Side-chain replacements in a nanobody against a Pseudomonadota nucleotidyltransferase family protein

The starting design was a nanobody that sat on a mostly helical face of a nucleotidyltransferase family protein from Pseudomonadota, engaging it with all three CDR loops. All structures and outcomes here were computed, and none was checked by experiment.

Target sequence: MKPSQVLQEQHDRIVAIMREHARLSNLRVFGSVARGEDTDASDIDFVVDPAPHTTLLDLAGLRLDLQGLFGPYRIKVDLATPRALPKRAREQILSEAKPV

Starting nanobody: QVQLVESGGGLVQAGGSLRLSCGASGTIANMLRNGWYRQASGKQRELVASIYLFGETLYADSVKGRFTISRDNAKNTVYLQMNSLKPEDTAVYYCKALELTPRGVDSYWGQGTQVTVSS

In silico complex, binder last:
Amino acid sequence: MKPSQVLQEQHDRIVAIMREHARLSNLRVFGSVARGEDTDASDIDFVVDPAPHTTLLDLAGLRLDLQGLFGPYRIKVDLATPRALPKRAREQILSEAKPV
Amino acid sequence: QVQLVESGGGLVQAGGSLRLSCGASGTIANMLRNGWYRQASGKQRELVASIYLFGETLYADSVKGRFTISRDNAKNTVYLQMNSLKPEDTAVYYCKALELTPRGVDSYWGQGTQVTVSS
């Protein structure tokens, strides 16, 4: 199953998971899913906005919760903050990113 | 509704060990993760350790290397092995479970167990 199909089917669960992560907001997809170009072999790439004092533990926790939703479909979840995106690609990635 | 029950708390001297257990009174059909949290008097509840659906674990920096979370799926029980205990570990310890539902998630909390580490 394509990551885009799973994203649509899991939408309400993803929204509920975000409520468990008070320091993280504005979850968006980018890459092949955002462009409508994903295949059965694609990863799903997320970008999320951190509040002040967000830790790497906070980010790892969200990534692993999301991996719990996509893992049964053998889809790898990647999670980044805007600051962690490659500087050269950051503007382009953020401009294509779509809200979950 | 599922209820979580912690056990294994108590009084221990610094450098000692305790093993906390968290049992569920019902069936959690689609567990996303389990966690241990603690709350010291006058402080906010903080994450201690989590174990995820596929067995990945996360630990707070303050307990890394001393505490181990584990899960026995056959017994529907989650454990926190606490070694090299320090007075700073004194708190009420709560277990948490996060269940996937068809349209969201449900969270369950235990009522807590006191851990007191004397110097």

Numbering is sequential along each chain and follows no antibody scheme. In CDR1, L32 lay against target I17, D65 and G68, and R33 formed a salt bridge with D65. CDR2 covered the target from L57 to P72, while CDR3 met R13, A16, E20 and L69, with a salt bridge from its K96 to E20. Each trial altered the nanobody in the best design so far, called the template, and was compared with it.

Trial 1 combined L to W at position 58, L to F at 98 and G to S at 104. L58 had rested on target L57, A60 and L64, L98 had met E20, and G104 had grazed D12, R13 and A16. Predicted affinity decreased sharply. F98 still met E20, but W58 retained only L57, and nanobody R33 and Y52 stopped packing against D65. Tryptophan may have fitted the hydrophobic patch poorly, although its effect was not isolated.

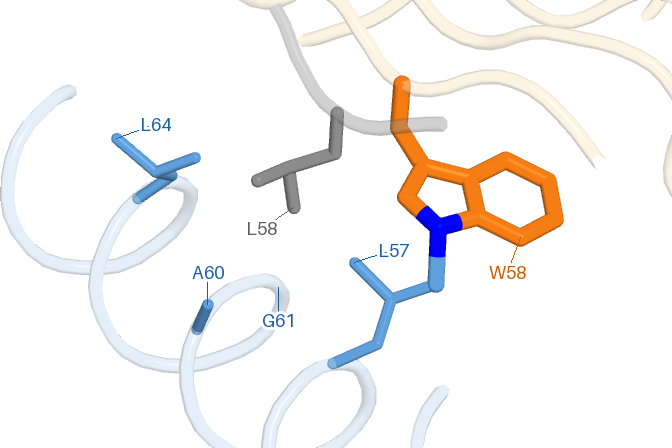
L to W at position 58 with target L57, A60, G61 and L64, showing the old side chain in gray, the new in orange and target residues in blue. Only one of the repeated predictions is pictured each time, with dashes for its possible hydrogen bonds; the description keeps to bonds found in a majority of the models.

Trial 2 replaced L with Y at position 98, beside target E20. Predicted affinity was lower. Tyrosine kept that contact, while framework residue L47 lost target L57. An aromatic ring may have been too bulky here, but the contacts gave no clear explanation.

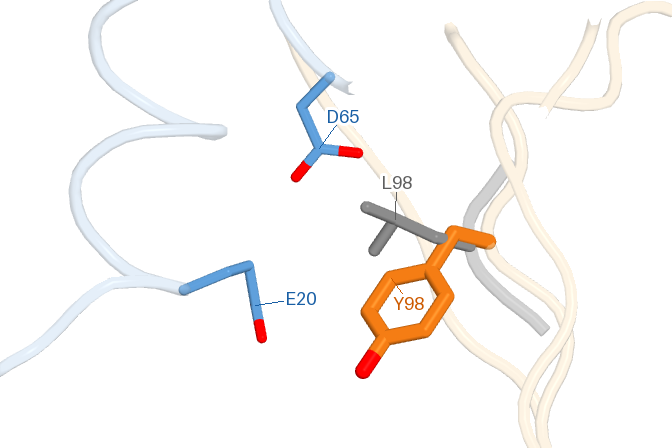
L to Y at position 98, with target E20 and D65.

Trial 3 changed Y to E at position 52, where the ring had lain against target L64 and D65. This was computed to be strongly unfavorable. No reliable binding pose emerged, plausibly because a hydrophobic surface was removed and a negative charge placed beside D65.

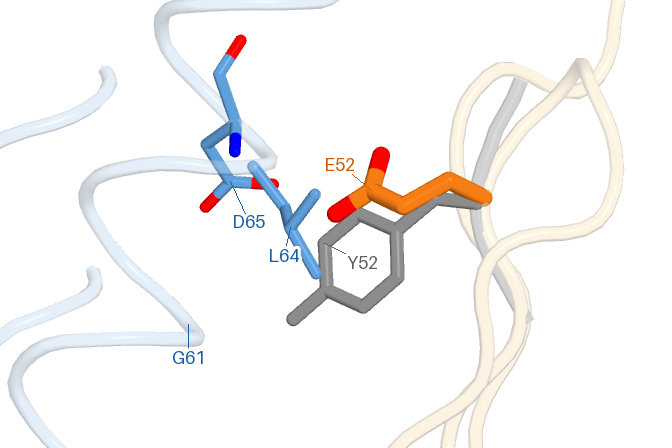
Y to E at position 52, overlaid on the template's pose, with target G61, L64 and D65.

In trial 4, the replacement was E to N at position 56, which contacted target L64. Predicted affinity was essentially unchanged, and the template stayed. Asparagine also reached L64, suggesting that this contact did not need a charge.

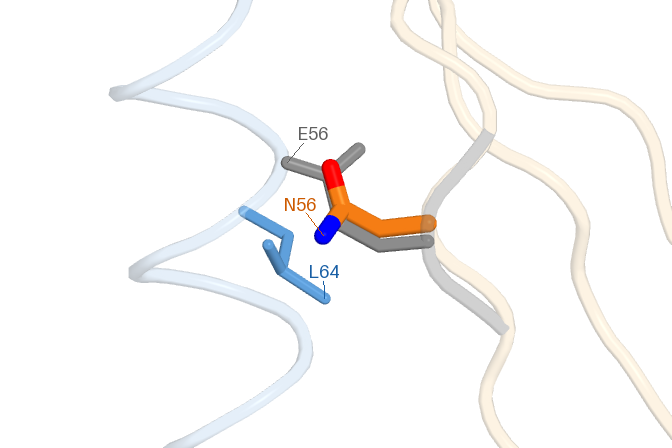
E to N at position 56, with target L64.

Trial 5 made three replacements: F to L at position 54, L to N at 58 and S to E at 107. F54 had covered target G71 and P72, L58 had spanned L57, A60 and L64, and S107 had brushed E20. Predicted affinity was much lower. L54 only skimmed Q67 and G71, N58 kept only L57, and E107 sat near the like-charged E20. Lost packing and repulsion could both have contributed.

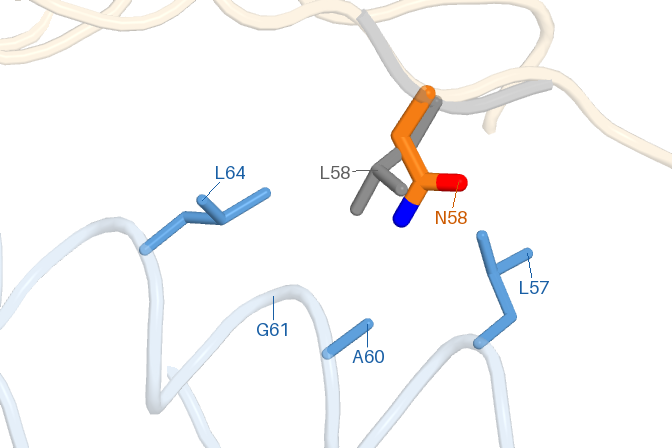
L to N at position 58, with target L57, A60, G61 and L64.

Trial 6 introduced N to V at position 30, L to V at 98 and L to R at 100. N30 had grazed target R13, L98 had met E20, and L100 had lain on R13 and L69. Predicted affinity held about level, and the template was kept. V30 had no stable contact and V98 scarcely reached E20, while R100 preserved both contacts but brought positive charge near R13. New interactions, including a salt bridge from nanobody R33 to E20 and a backbone hydrogen bond from P102 to R13, may have offset these costs.

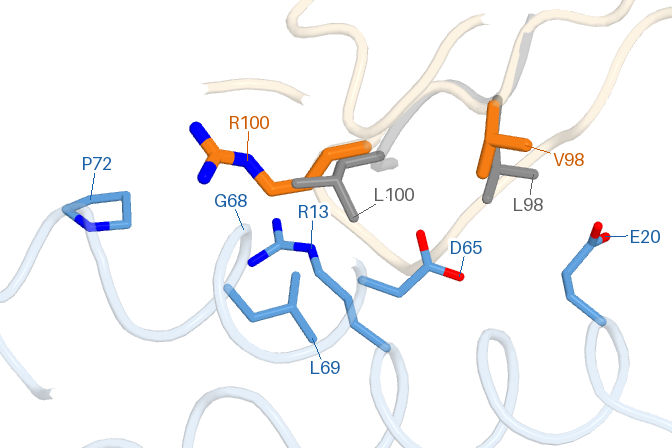
L to R at position 100 and L to V at 98, with target R13, E20, D65, G68, L69 and P72.

Trial 7 exchanged L for R at position 32, which had nestled against target I17, D65 and G68. A large decrease in predicted affinity followed. Arginine made only a glancing contact with G68, and nanobody L53 and F54 lost their hold on G68, G71 and P72. Despite the acidic D65 nearby, the site appeared to suit a compact hydrophobic side chain.

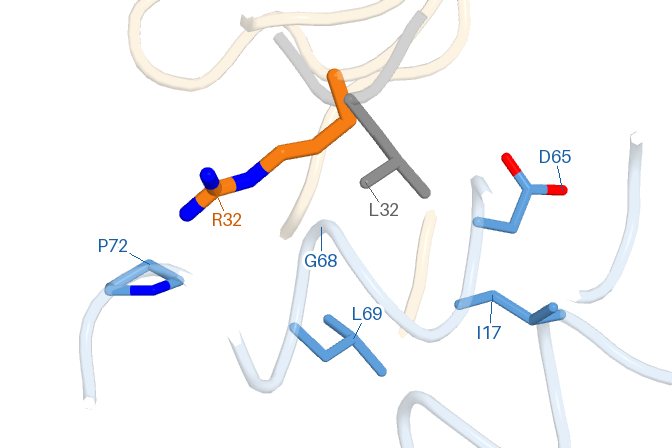
L to R at position 32, with target I17, D65, G68, L69 and P72.

Trial 8 changed T to V at position 101, which made a backbone hydrogen bond to target R13. Predicted affinity increased, and this variant became the template. The bond persisted, as might be expected when a methyl replaces a hydroxyl on a similarly shaped side chain. The contacts did not explain the gain.

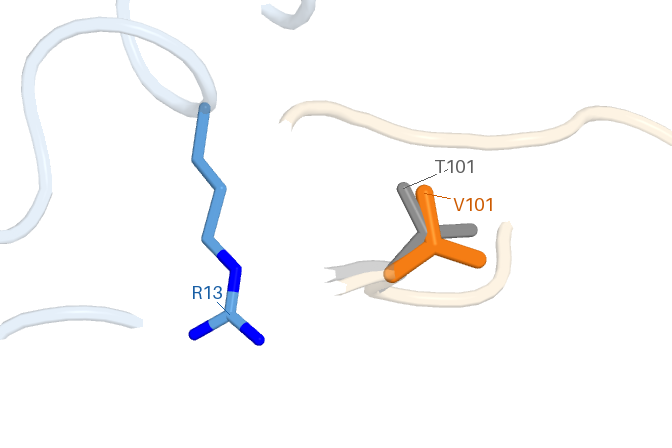
T to V at position 101, with target R13.

Trial 9 replaced Y with Q at position 52, against target L64 and D65. The change was computed to be unfavorable. Glutamine kept L64 but lost D65, probably because it lacked the broad face of the ring.

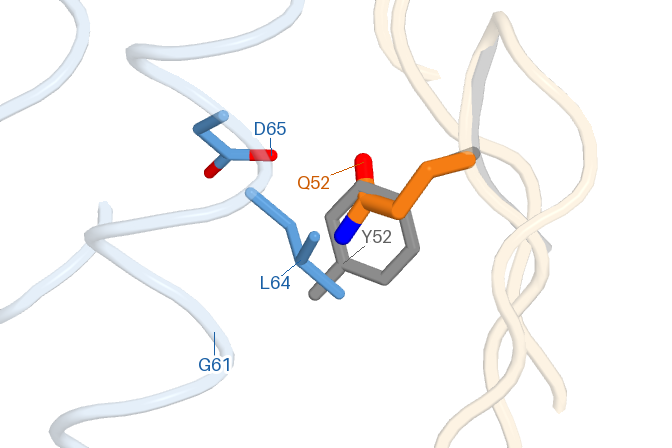
Y to Q at position 52, with target G61, L64 and D65.

Trial 10 changed R to L at position 33, the salt-bridge partner of target D65. Predicted affinity decreased greatly. Leucine found no lasting contact, the pose shifted, and nanobody L32, L53 and F54 lost I17, G68 and G71, respectively. The charge pair had probably helped hold both loops in place.

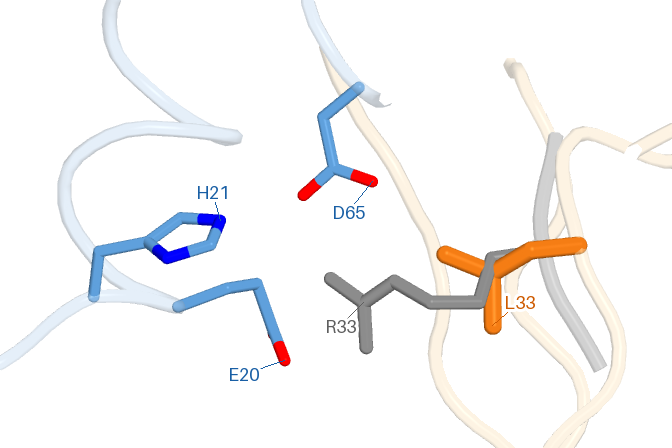
R to L at position 33, with target E20, H21 and D65.

In trial 11, the replacement was Y to N at position 52, again at the contact with target L64 and D65. Predicted affinity was far lower. Asparagine reached only L64, which nanobody E56 and L58 both lost, although E56 gained a salt bridge with target R63. The short polar side chain apparently could not support the surrounding packing.

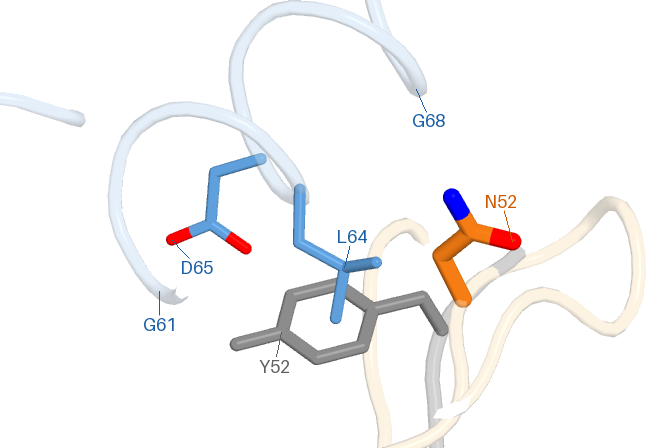
Y to N at position 52, with target G61, L64, D65 and G68.

Trial 12 replaced G with V at position 104, which lightly touched target D12, R13 and A16. Predicted affinity decreased. Valine grazed only R13, and nanobody L100 lost L69, while V105 gained R13. A branched side chain may have disturbed a loop shape that glycine allowed.

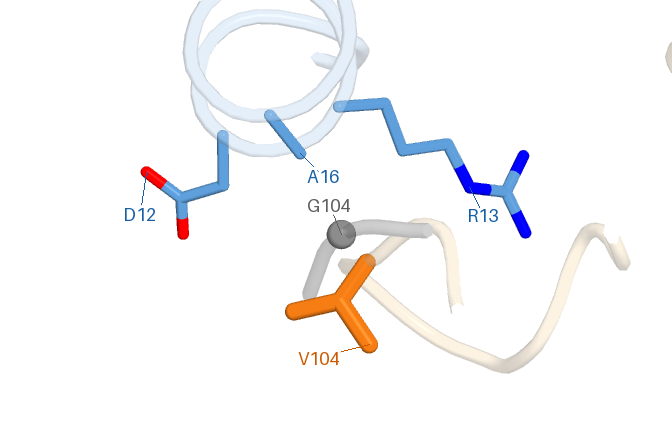
G to V at position 104, with target D12, R13 and A16.

Trial 13 combined N to Q at position 30, Y to F at 52 and R to G at 103. In the template, N30 had no consistent contact, Y52 lay on target L64 and D65, and R103 brushed D12 and R13. Predicted affinity was higher, and all three were carried forward. F52 added G61 to the ring's contacts and nanobody V105 gained R13, while Q30 and G103 remained peripheral. Losing the hydroxyl may have let the ring settle closer, and losing arginine may have eased repulsion from R13, but no single replacement could be credited.

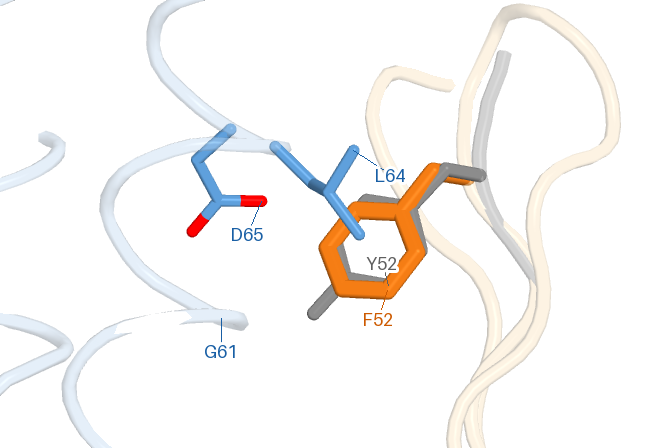
Y to F at position 52, with target G61, L64 and D65.

Trial 14 made the replacements F to M at position 52, L to N at 58 and G to F at 103. F52 and L58 had together covered target L57, A60, G61, L64 and D65, and G103 had skimmed D12 and R13. The combination was computed to be highly unfavorable. The complex could not be placed with confidence, perhaps because both main contacts with L64 were altered at once.

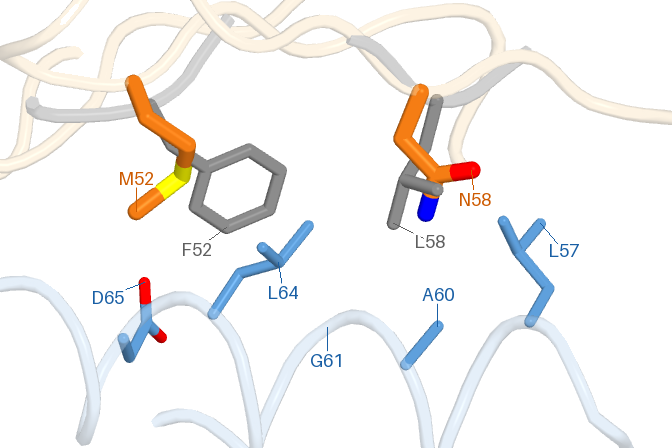
L to N at position 58 and F to M at 52, with target L57, A60, G61, L64 and D65.

Trial 15 changed V to E at position 105, which rested on target R13 and A16. Predicted affinity decreased steeply. Glutamate kept A16 but lost R13 and lay close to E20, making repulsion a likely cause.

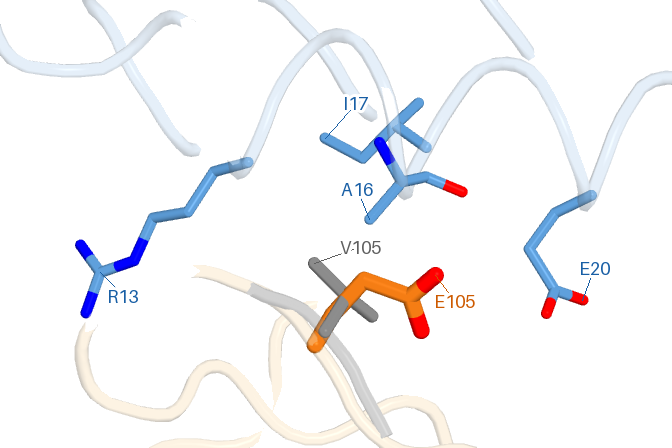
V to E at position 105, with target R13, A16, I17 and E20.

Trial 16 changed V back to T at position 101, the site of the backbone hydrogen bond to target R13. Predicted affinity barely moved, so valine was retained. The bond survived, though nanobody L100 lost L69. The advantage of valine in trial 8 therefore seemed uncertain or dependent on other residues.

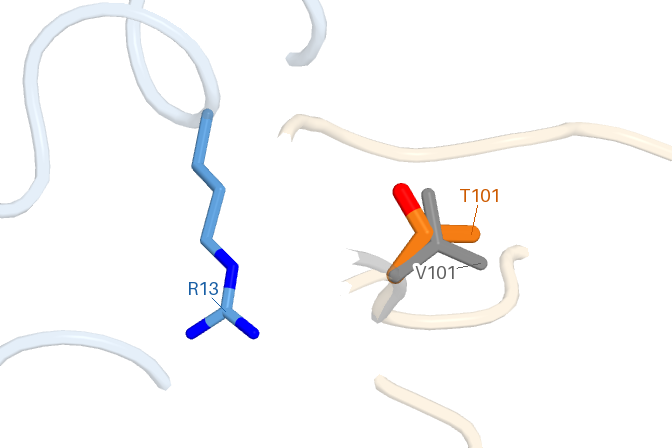
V to T at position 101, with target R13.

The best design was the template from trial 13, carrying Q30, F52, V101 and G103. Its interface was modelled with confidence, and its predicted affinity was higher than that of the start.

Final nanobody: QVQLVESGGGLVQAGGSLRLSCGASGTIAQMLRNGWYRQASGKQRELVASIFLFGETLYADSVKGRFTISRDNAKNTVYLQMNSLKPEDTAVYYCKALELVPGGVDSYWGQGTQVTVSS

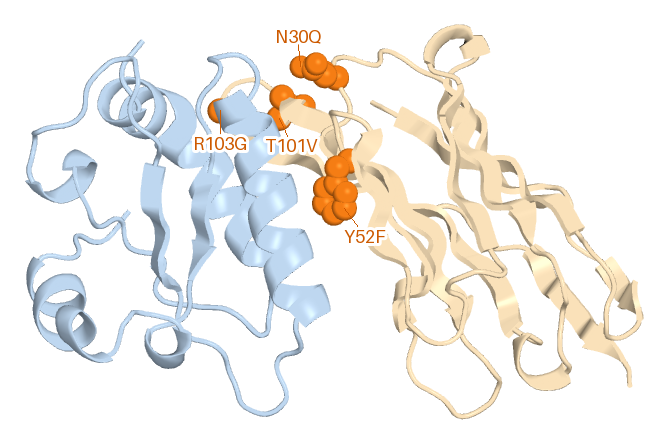
The whole final complex, with the target in pale blue, the nanobody in pale orange and side chains that differ from the start as orange spheres.

Overall, the predictions favored hydrophobic coverage of the target's helices, secured by complementary charge. The clearest preferences on the nanobody were leucine at 32 against target I17 and G68, arginine at 33 paired with D65, and an aromatic ring at 52 over L64 and D65. Leucine at 58 and phenylalanine at 54 extended this coverage, though they were varied only in combinations. In CDR3, the favored design kept the salt bridge from K96 to target E20, leucines at 98 and 100, the backbone bond from 101 to R13, glycine at 104 and valine at 105. The predictions argued against arginine at 32, loss of the charge at 33, non-aromatic polar residues at 52, added bulk at 98 or 104, and acidic side chains close to target E20 or D65.